How does a small helical protein grip a sheet whose greasy side chains lie among lysines and arginines? It has to cover the nonpolar surface without stranding charges away from water. That was the problem posed by our target, a YraN family protein from a Cloacimonadota bacterium.

The target's sequence: MINTVAKGTRKEKACADELEERGYITRKSIRVKYQKVDFFGFDVMALAKDGSHMLFVQVKSNRCDMKTRDAIKKLKLPPSIKKEIWIWKDRKYFIKEYYS

The starting minibinder, 87 residues long: MKKKKKKLSKEKVKILKQLIVIIFIFFLKDATDEEIELLAKFLSKITGFSAEDIEKVADEIIKKGGVDDEDLKKLELLIKAVNEFAQ

Predicted structure:
């Protein structure tokens, strides 16, 4: 049996579930033997049902450091790919940060 | 009157290639025909290639059961073509 890291944490599932409730098709990150590919730290990816845009989301527990925020700001993606950080607080809710 | 510069830098091409590869790796596993069509529309918007051509690449990857080094080279060629013809 090949074991991948694709089975996400509880917070990644919560993020994907919320996005699917909003009408997105979601995928949780898979870290397999594609070592030449930089995943940029994103944990959840979502595609709008009309194909107009994607969300790339980093999911963090309790806090997010400035190094992570600085890196996502500097990552230049096509405008149709929105960058976000969702911070899982108190095992109850997300604080969401948007990085166009 | 000045010409508008359209070339993507080598760094942007590298990032775009990696994004497209990540998207293919993650979204094509267990994708329905409808999901492939939506993904192709999205990728057509950011690459400039027809959704039909992108669906053909996606279908070939699905039949193989994954993305290999030859698929990465095909995707790189698509990105270079967009870079050279973009306005």

Every structure and outcome here was predicted by computation, and none was checked by experiment. Each mutant was built on the best design so far, which I'll call the template.

## Mutant 1: K45->Q

We began in the binder's second helix, where K45 hydrogen-bonded to the backbone of target S52. The binder with K45->Q was predicted to bind about as avidly as the template. Glutamine only brushed target G51, S52 and S80, suggesting that the hydrogen bond was worth little. The template stayed.

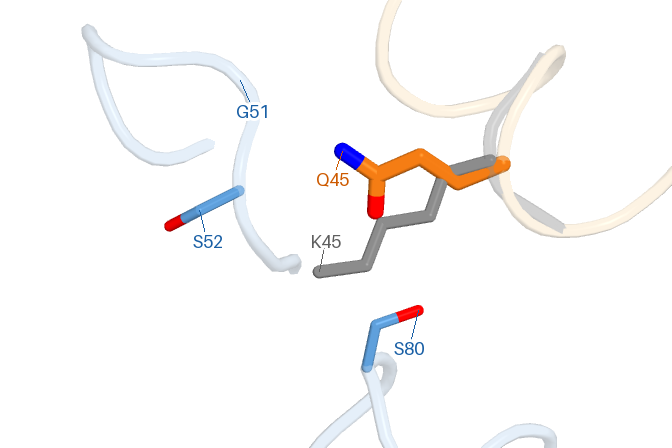
K45->Q beside target G51, S52 and S80, with the old side chain gray, the new one orange and target residues blue. Throughout, dashed lines are the polar contacts of just the one model drawn; the text counts only contacts that most of the models share.

## Mutant 2: F27->Y, L38->Q

In helix 1, F27 lay against target I25, R27, M45, L47 and M54, with a backbone hydrogen bond to R27. In helix 2, L38 touched target L47, K49 and G51. All told, this mutant was modelled to bind far more weakly. It could not be placed reliably. Added polarity may have spoiled a greasy interface, though neither substitution was tested alone.

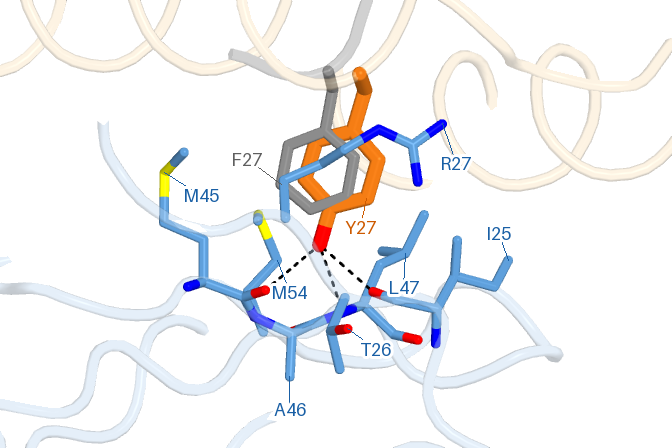
F27->Y among target I25, R27, M45, L47 and M54.

## Mutant 3: I15->L, I23->H

Along helix 1, I15 grazed target F40, K76 and L77, while I23 rested on target M54 and F56. So, mutant versus template: the mutant's predicted binding was weaker. Leucine made no lasting contact. Histidine kept both partners and added target M45, but the binder shifted and its L19 left target F56. Perhaps a polar ring suited that nonpolar patch poorly.

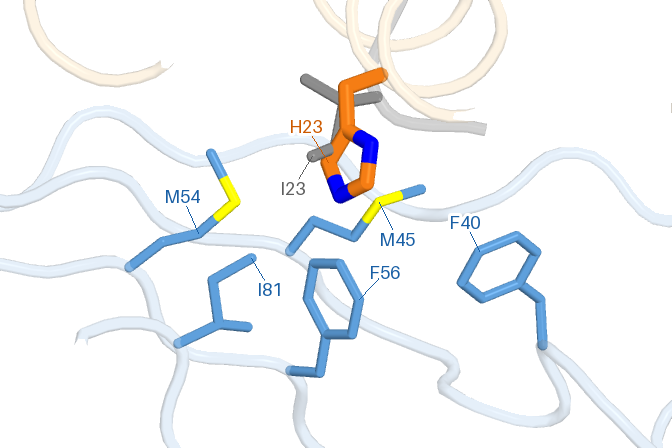
I23->H near target M45, M54 and F56.

## Mutant 4: Q18->Y, V67->F

Q18, in helix 1, leaned on target F40, and the binder's loop residue V67 skimmed target Y34. In terms of predicted binding, the pair was neither a gain nor a loss, and was dropped. Neither new ring engaged the target steadily, which probably explains why the extra bulk bought nothing.

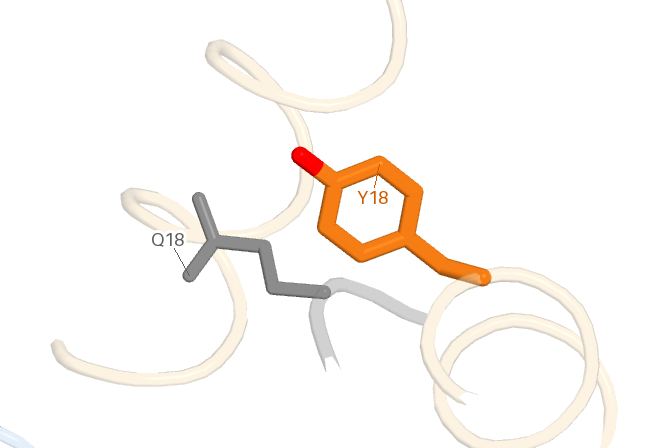
Q18->Y, with the old binder laid onto the new pose and no target residue close enough to draw.

## Mutant 5: L19->E, D30->N

L19 reached from helix 1 to target F40, F56, L77, P78 and I81, while D30, in a binder loop, grazed target R27. This mutant was expected to bind less avidly than the template. Asparagine still grazed that arginine, but glutamate held no steady contact and the binder moved. The likely cost was bringing a charge to a hydrophobic cluster.

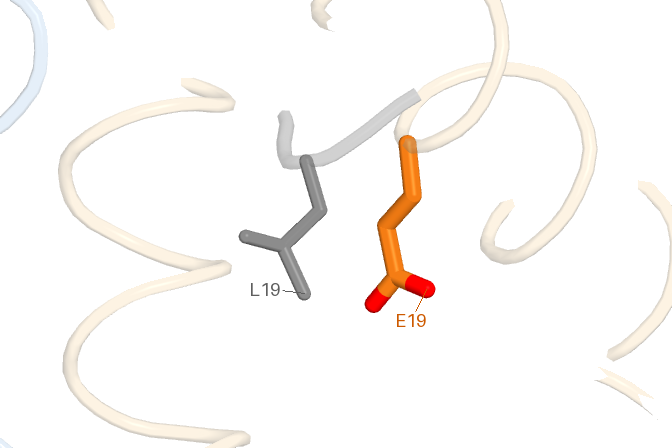
L19->E, with the old binder superimposed on the new pose and no target residue near enough to show.

## Mutant 6: F26->M, E37->K

F26, in helix 1, touched target R27, S29, F39 and M45, with a backbone hydrogen bond to R27. E37, in helix 2, had no steady partner. All told, the mutant was computed to bind more strongly, and became the template. Methionine kept everything except target S29, and lysine stayed off the interface. A flexible side chain may have fitted better, but the contacts don't explain the gain or say which substitution earned it.

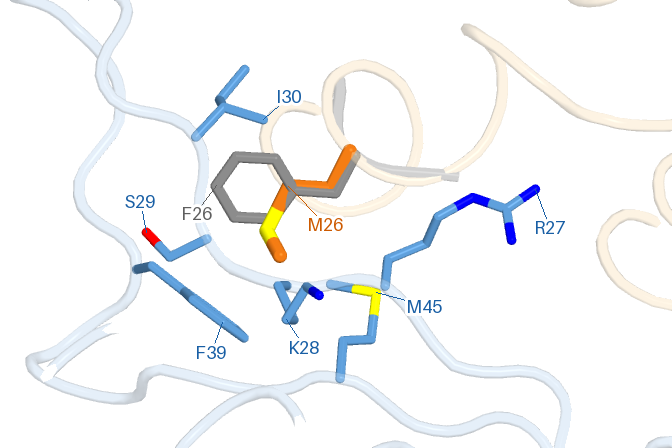
F26->M beside target R27, S29, F39 and M45.

## Mutant 7: F42->V, E76->Q

From helix 2, F42 spanned target L47, G51, H53, M54, S80 and I81. E76, in helix 4, made no lasting contact. Set against the template, this mutant bound more weakly in the prediction. Glutamine remained uninvolved, while valine lost target S80 and I81, presumably being too short to reach across.

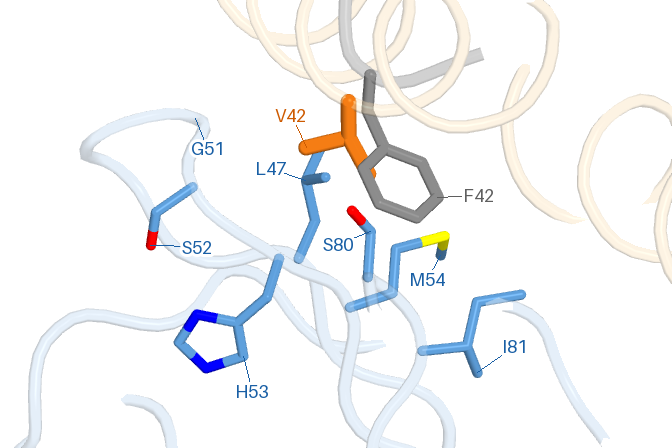
F42->V with target L47, H53, M54, S80 and I81.

## Mutant 8: A31->G, L39->K

The binder's loop residue A31 brushed target R27, and L39, in helix 2, brushed target L47 and M54. In terms of predicted binding, this was a large step backward. Glycine lost touch, lysine lay on target L47, and the binder shifted. Target R27 lost its backbone hydrogen bond with binder F27 and its salt bridge with binder E35. A looser loop, a charge beside nonpolar residues, or both could have been responsible.

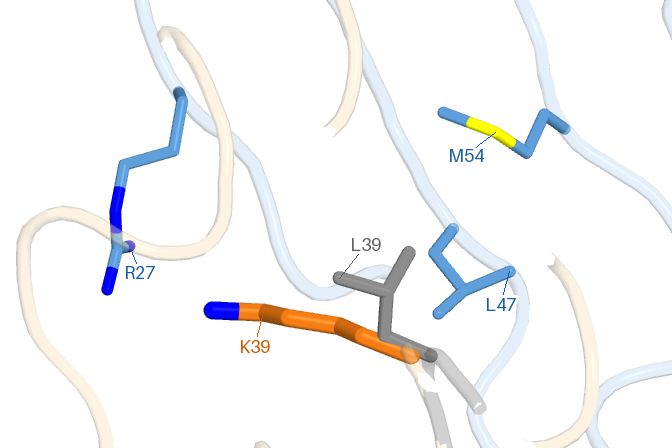
L39->K near target R27, L47 and M54.

## Mutant 9: F27->W, I46->Y

Binder F27 now sat on target I25, R27, L47 and M54, and I46, in helix 2, on target P78. With both substitutions, the binder was expected to bind far less avidly. Tryptophan traded target M54 for M45 and lost the backbone hydrogen bond to R27. Tyrosine kept target P78 and hydrogen-bonded to S80. The larger rings may have disturbed the fit more than that new bond could repay.

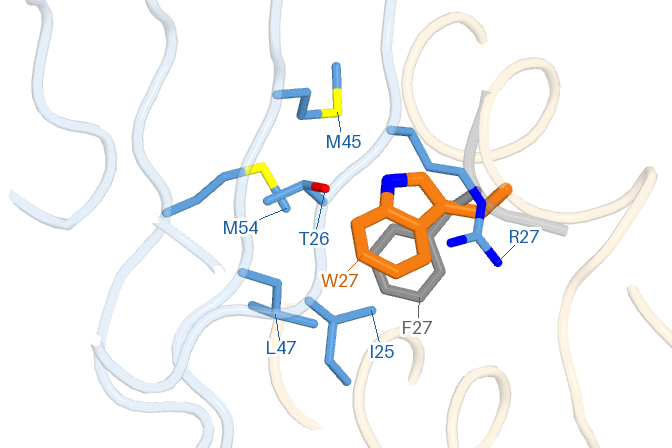
F27->W among target I25, R27, M45, L47 and M54.

## Mutant 10: F27->I, F42->S

These two binder phenylalanines shared target L47 and M54. All told, the mutant's computed binding was much weaker, and no trustworthy arrangement of the complex emerged. Removing both rings probably stripped away too much hydrophobic surface.

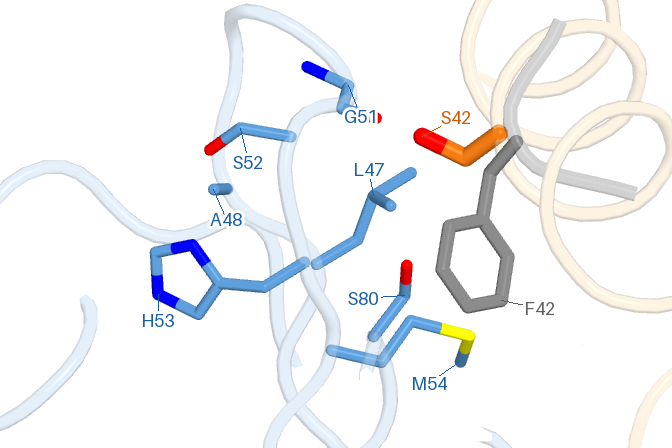
F42->S with target L47, H53, M54 and S80.

## Mutant 11: L38->I, F42->I

Binder L38 touched target L47, K49, D50 and G51, while binder F42 stretched from target L47 to I81. So, mutant versus template: the mutant was predicted to bind more weakly. Isoleucine 38 kept only target L47 and K49, and binder F27 lost its backbone hydrogen bond. Isoleucine 42, like valine earlier, missed target S80 and I81, again hinting at insufficient reach.

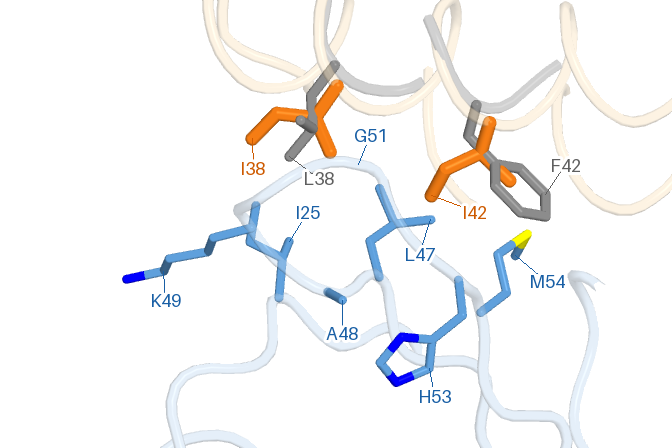
F42->I and L38->I beside target L47, K49, H53 and M54.

## Mutant 12: I22->Q, L38->I

I22, in helix 1, rested on target F39, and binder L38 on target L47 and the adjoining loop. For modelled binding, the pair was neither gain nor loss, and the template stood. Glutamine still met target F39, while isoleucine met target I25, L47 and K49. L38->I thus looked tolerable, casting suspicion on F42->I in the previous mutant.

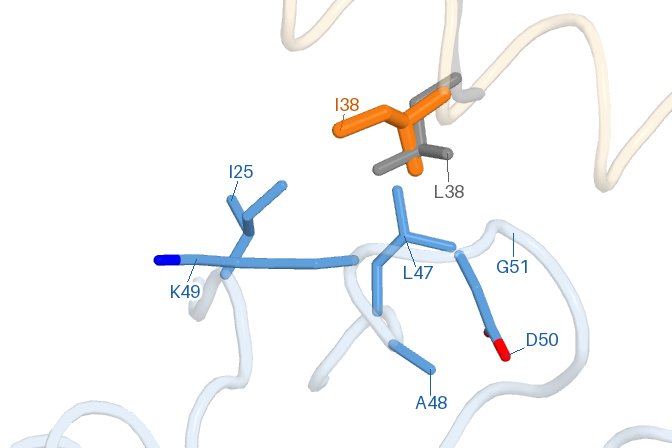
L38->I near target I25, L47 and K49.

## Mutant 13: D30->E, F42->H

Binder D30 skimmed target R27, and binder F42 covered the patch around target L47, M54 and I81. This mutant was expected to bind much less avidly than the template. Its position on the target was too uncertain to read contacts. Since D30->E was conservative, the smaller, more polar ring at 42 seemed the likelier cause.

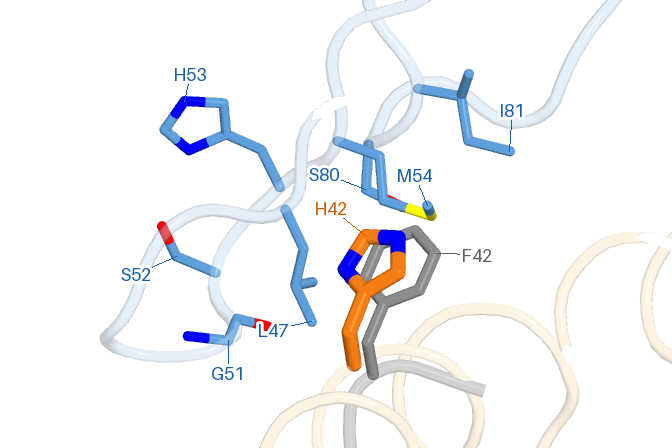
F42->H with target L47, H53, M54 and I81.

## Mutant 14: A31->I

A31, in the loop after helix 1, only grazed target R27. All told, the A31->I mutant was predicted to bind more strongly, and became the template. Isoleucine also just grazed that arginine, but binder K29 gained a backbone hydrogen bond to it. Binder I22 reached target M45, and binder L39 reached target L47. The branched side chain may have helped indirectly, by settling the loop.

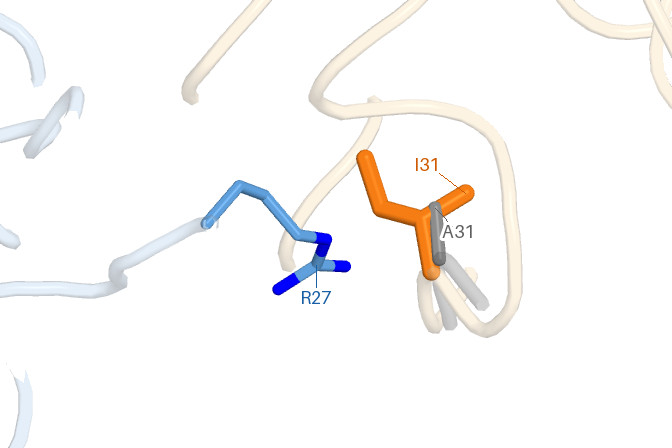
A31->I beside target R27.

## Mutant 15: L38->I, I54->Y

In this template, L38 touched target K49 and D50, while I54, in helix 3, had no steady partner. So, mutant versus template: the mutant was modelled to bind tighter, and both substitutions were kept. Isoleucine met target I25, L47 and K49, and tyrosine stayed off the interface. Elsewhere, binder L72 reached target Y34. The greasier contacts at 38 plausibly helped, but earlier mutants carrying L38->I had brought no gain, so the credit remained unresolved.

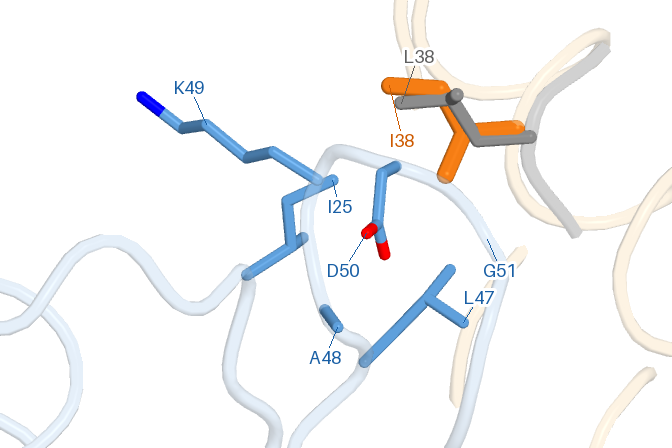
L38->I with target I25, L47, K49 and D50.

## Mutant 16: I22->G, K64->T

Binder I22 now lay against target V37, F39 and M45. K64, in helix 3, made no lasting contact. In terms of predicted binding, this pair was a step backward. Threonine stayed uninvolved, and glycine scarcely reached target V37 and F39. Losing the side chain probably cost both packing and helix stability.

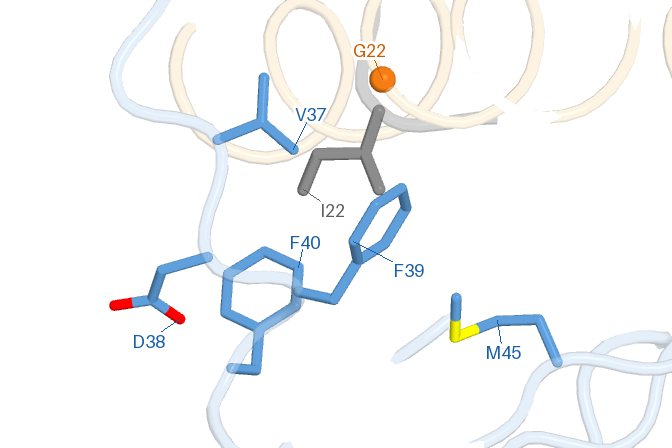
I22->G near target V37, F39 and M45.

## The design and its lessons

The best design was mutant 15, carrying F26->M, A31->I, E37->K, L38->I and I54->Y. It was predicted to bind far better than the start, with a confidently modelled interface.

Its sequence: MKKKKKKLSKEKVKILKQLIVIIFIMFLKDITDEEIKILAKFLSKITGFSAEDYEKVADEIIKKGGVDDEDLKKLELLIKAVNEFAQ

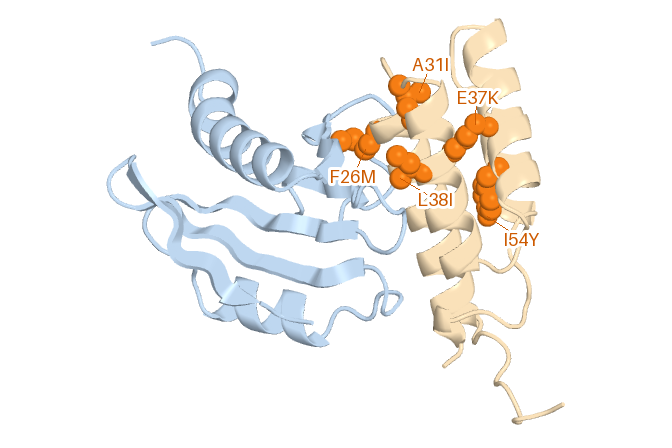
The final complex, with the target pale blue, the binder pale orange and side chains that differ from the start as orange spheres.

So what did this target want? The predictions favored phenylalanines at binder positions 27 and 42, both on target L47 and M54, with F42 extending to target S80 and I81. Every mutant replacing either fared worse, though each carried a second substitution.

Around those rings, they favored nonpolar binder residues: L19 and I23 by target F56, M26 on target M45, and I38 and L39 on target L47. Binder position 22 seemed to need a side chain, though glutamine served. Isoleucine was preferred to alanine at loop position 31, and the best design held target R27 through backbone hydrogen bonds from binder M26, F27 and K29.

The predictions argued against charges at binder positions 19 and 39, histidine at 23, glycine at 22 or 31, and anything that resized the two central rings or made them more polar.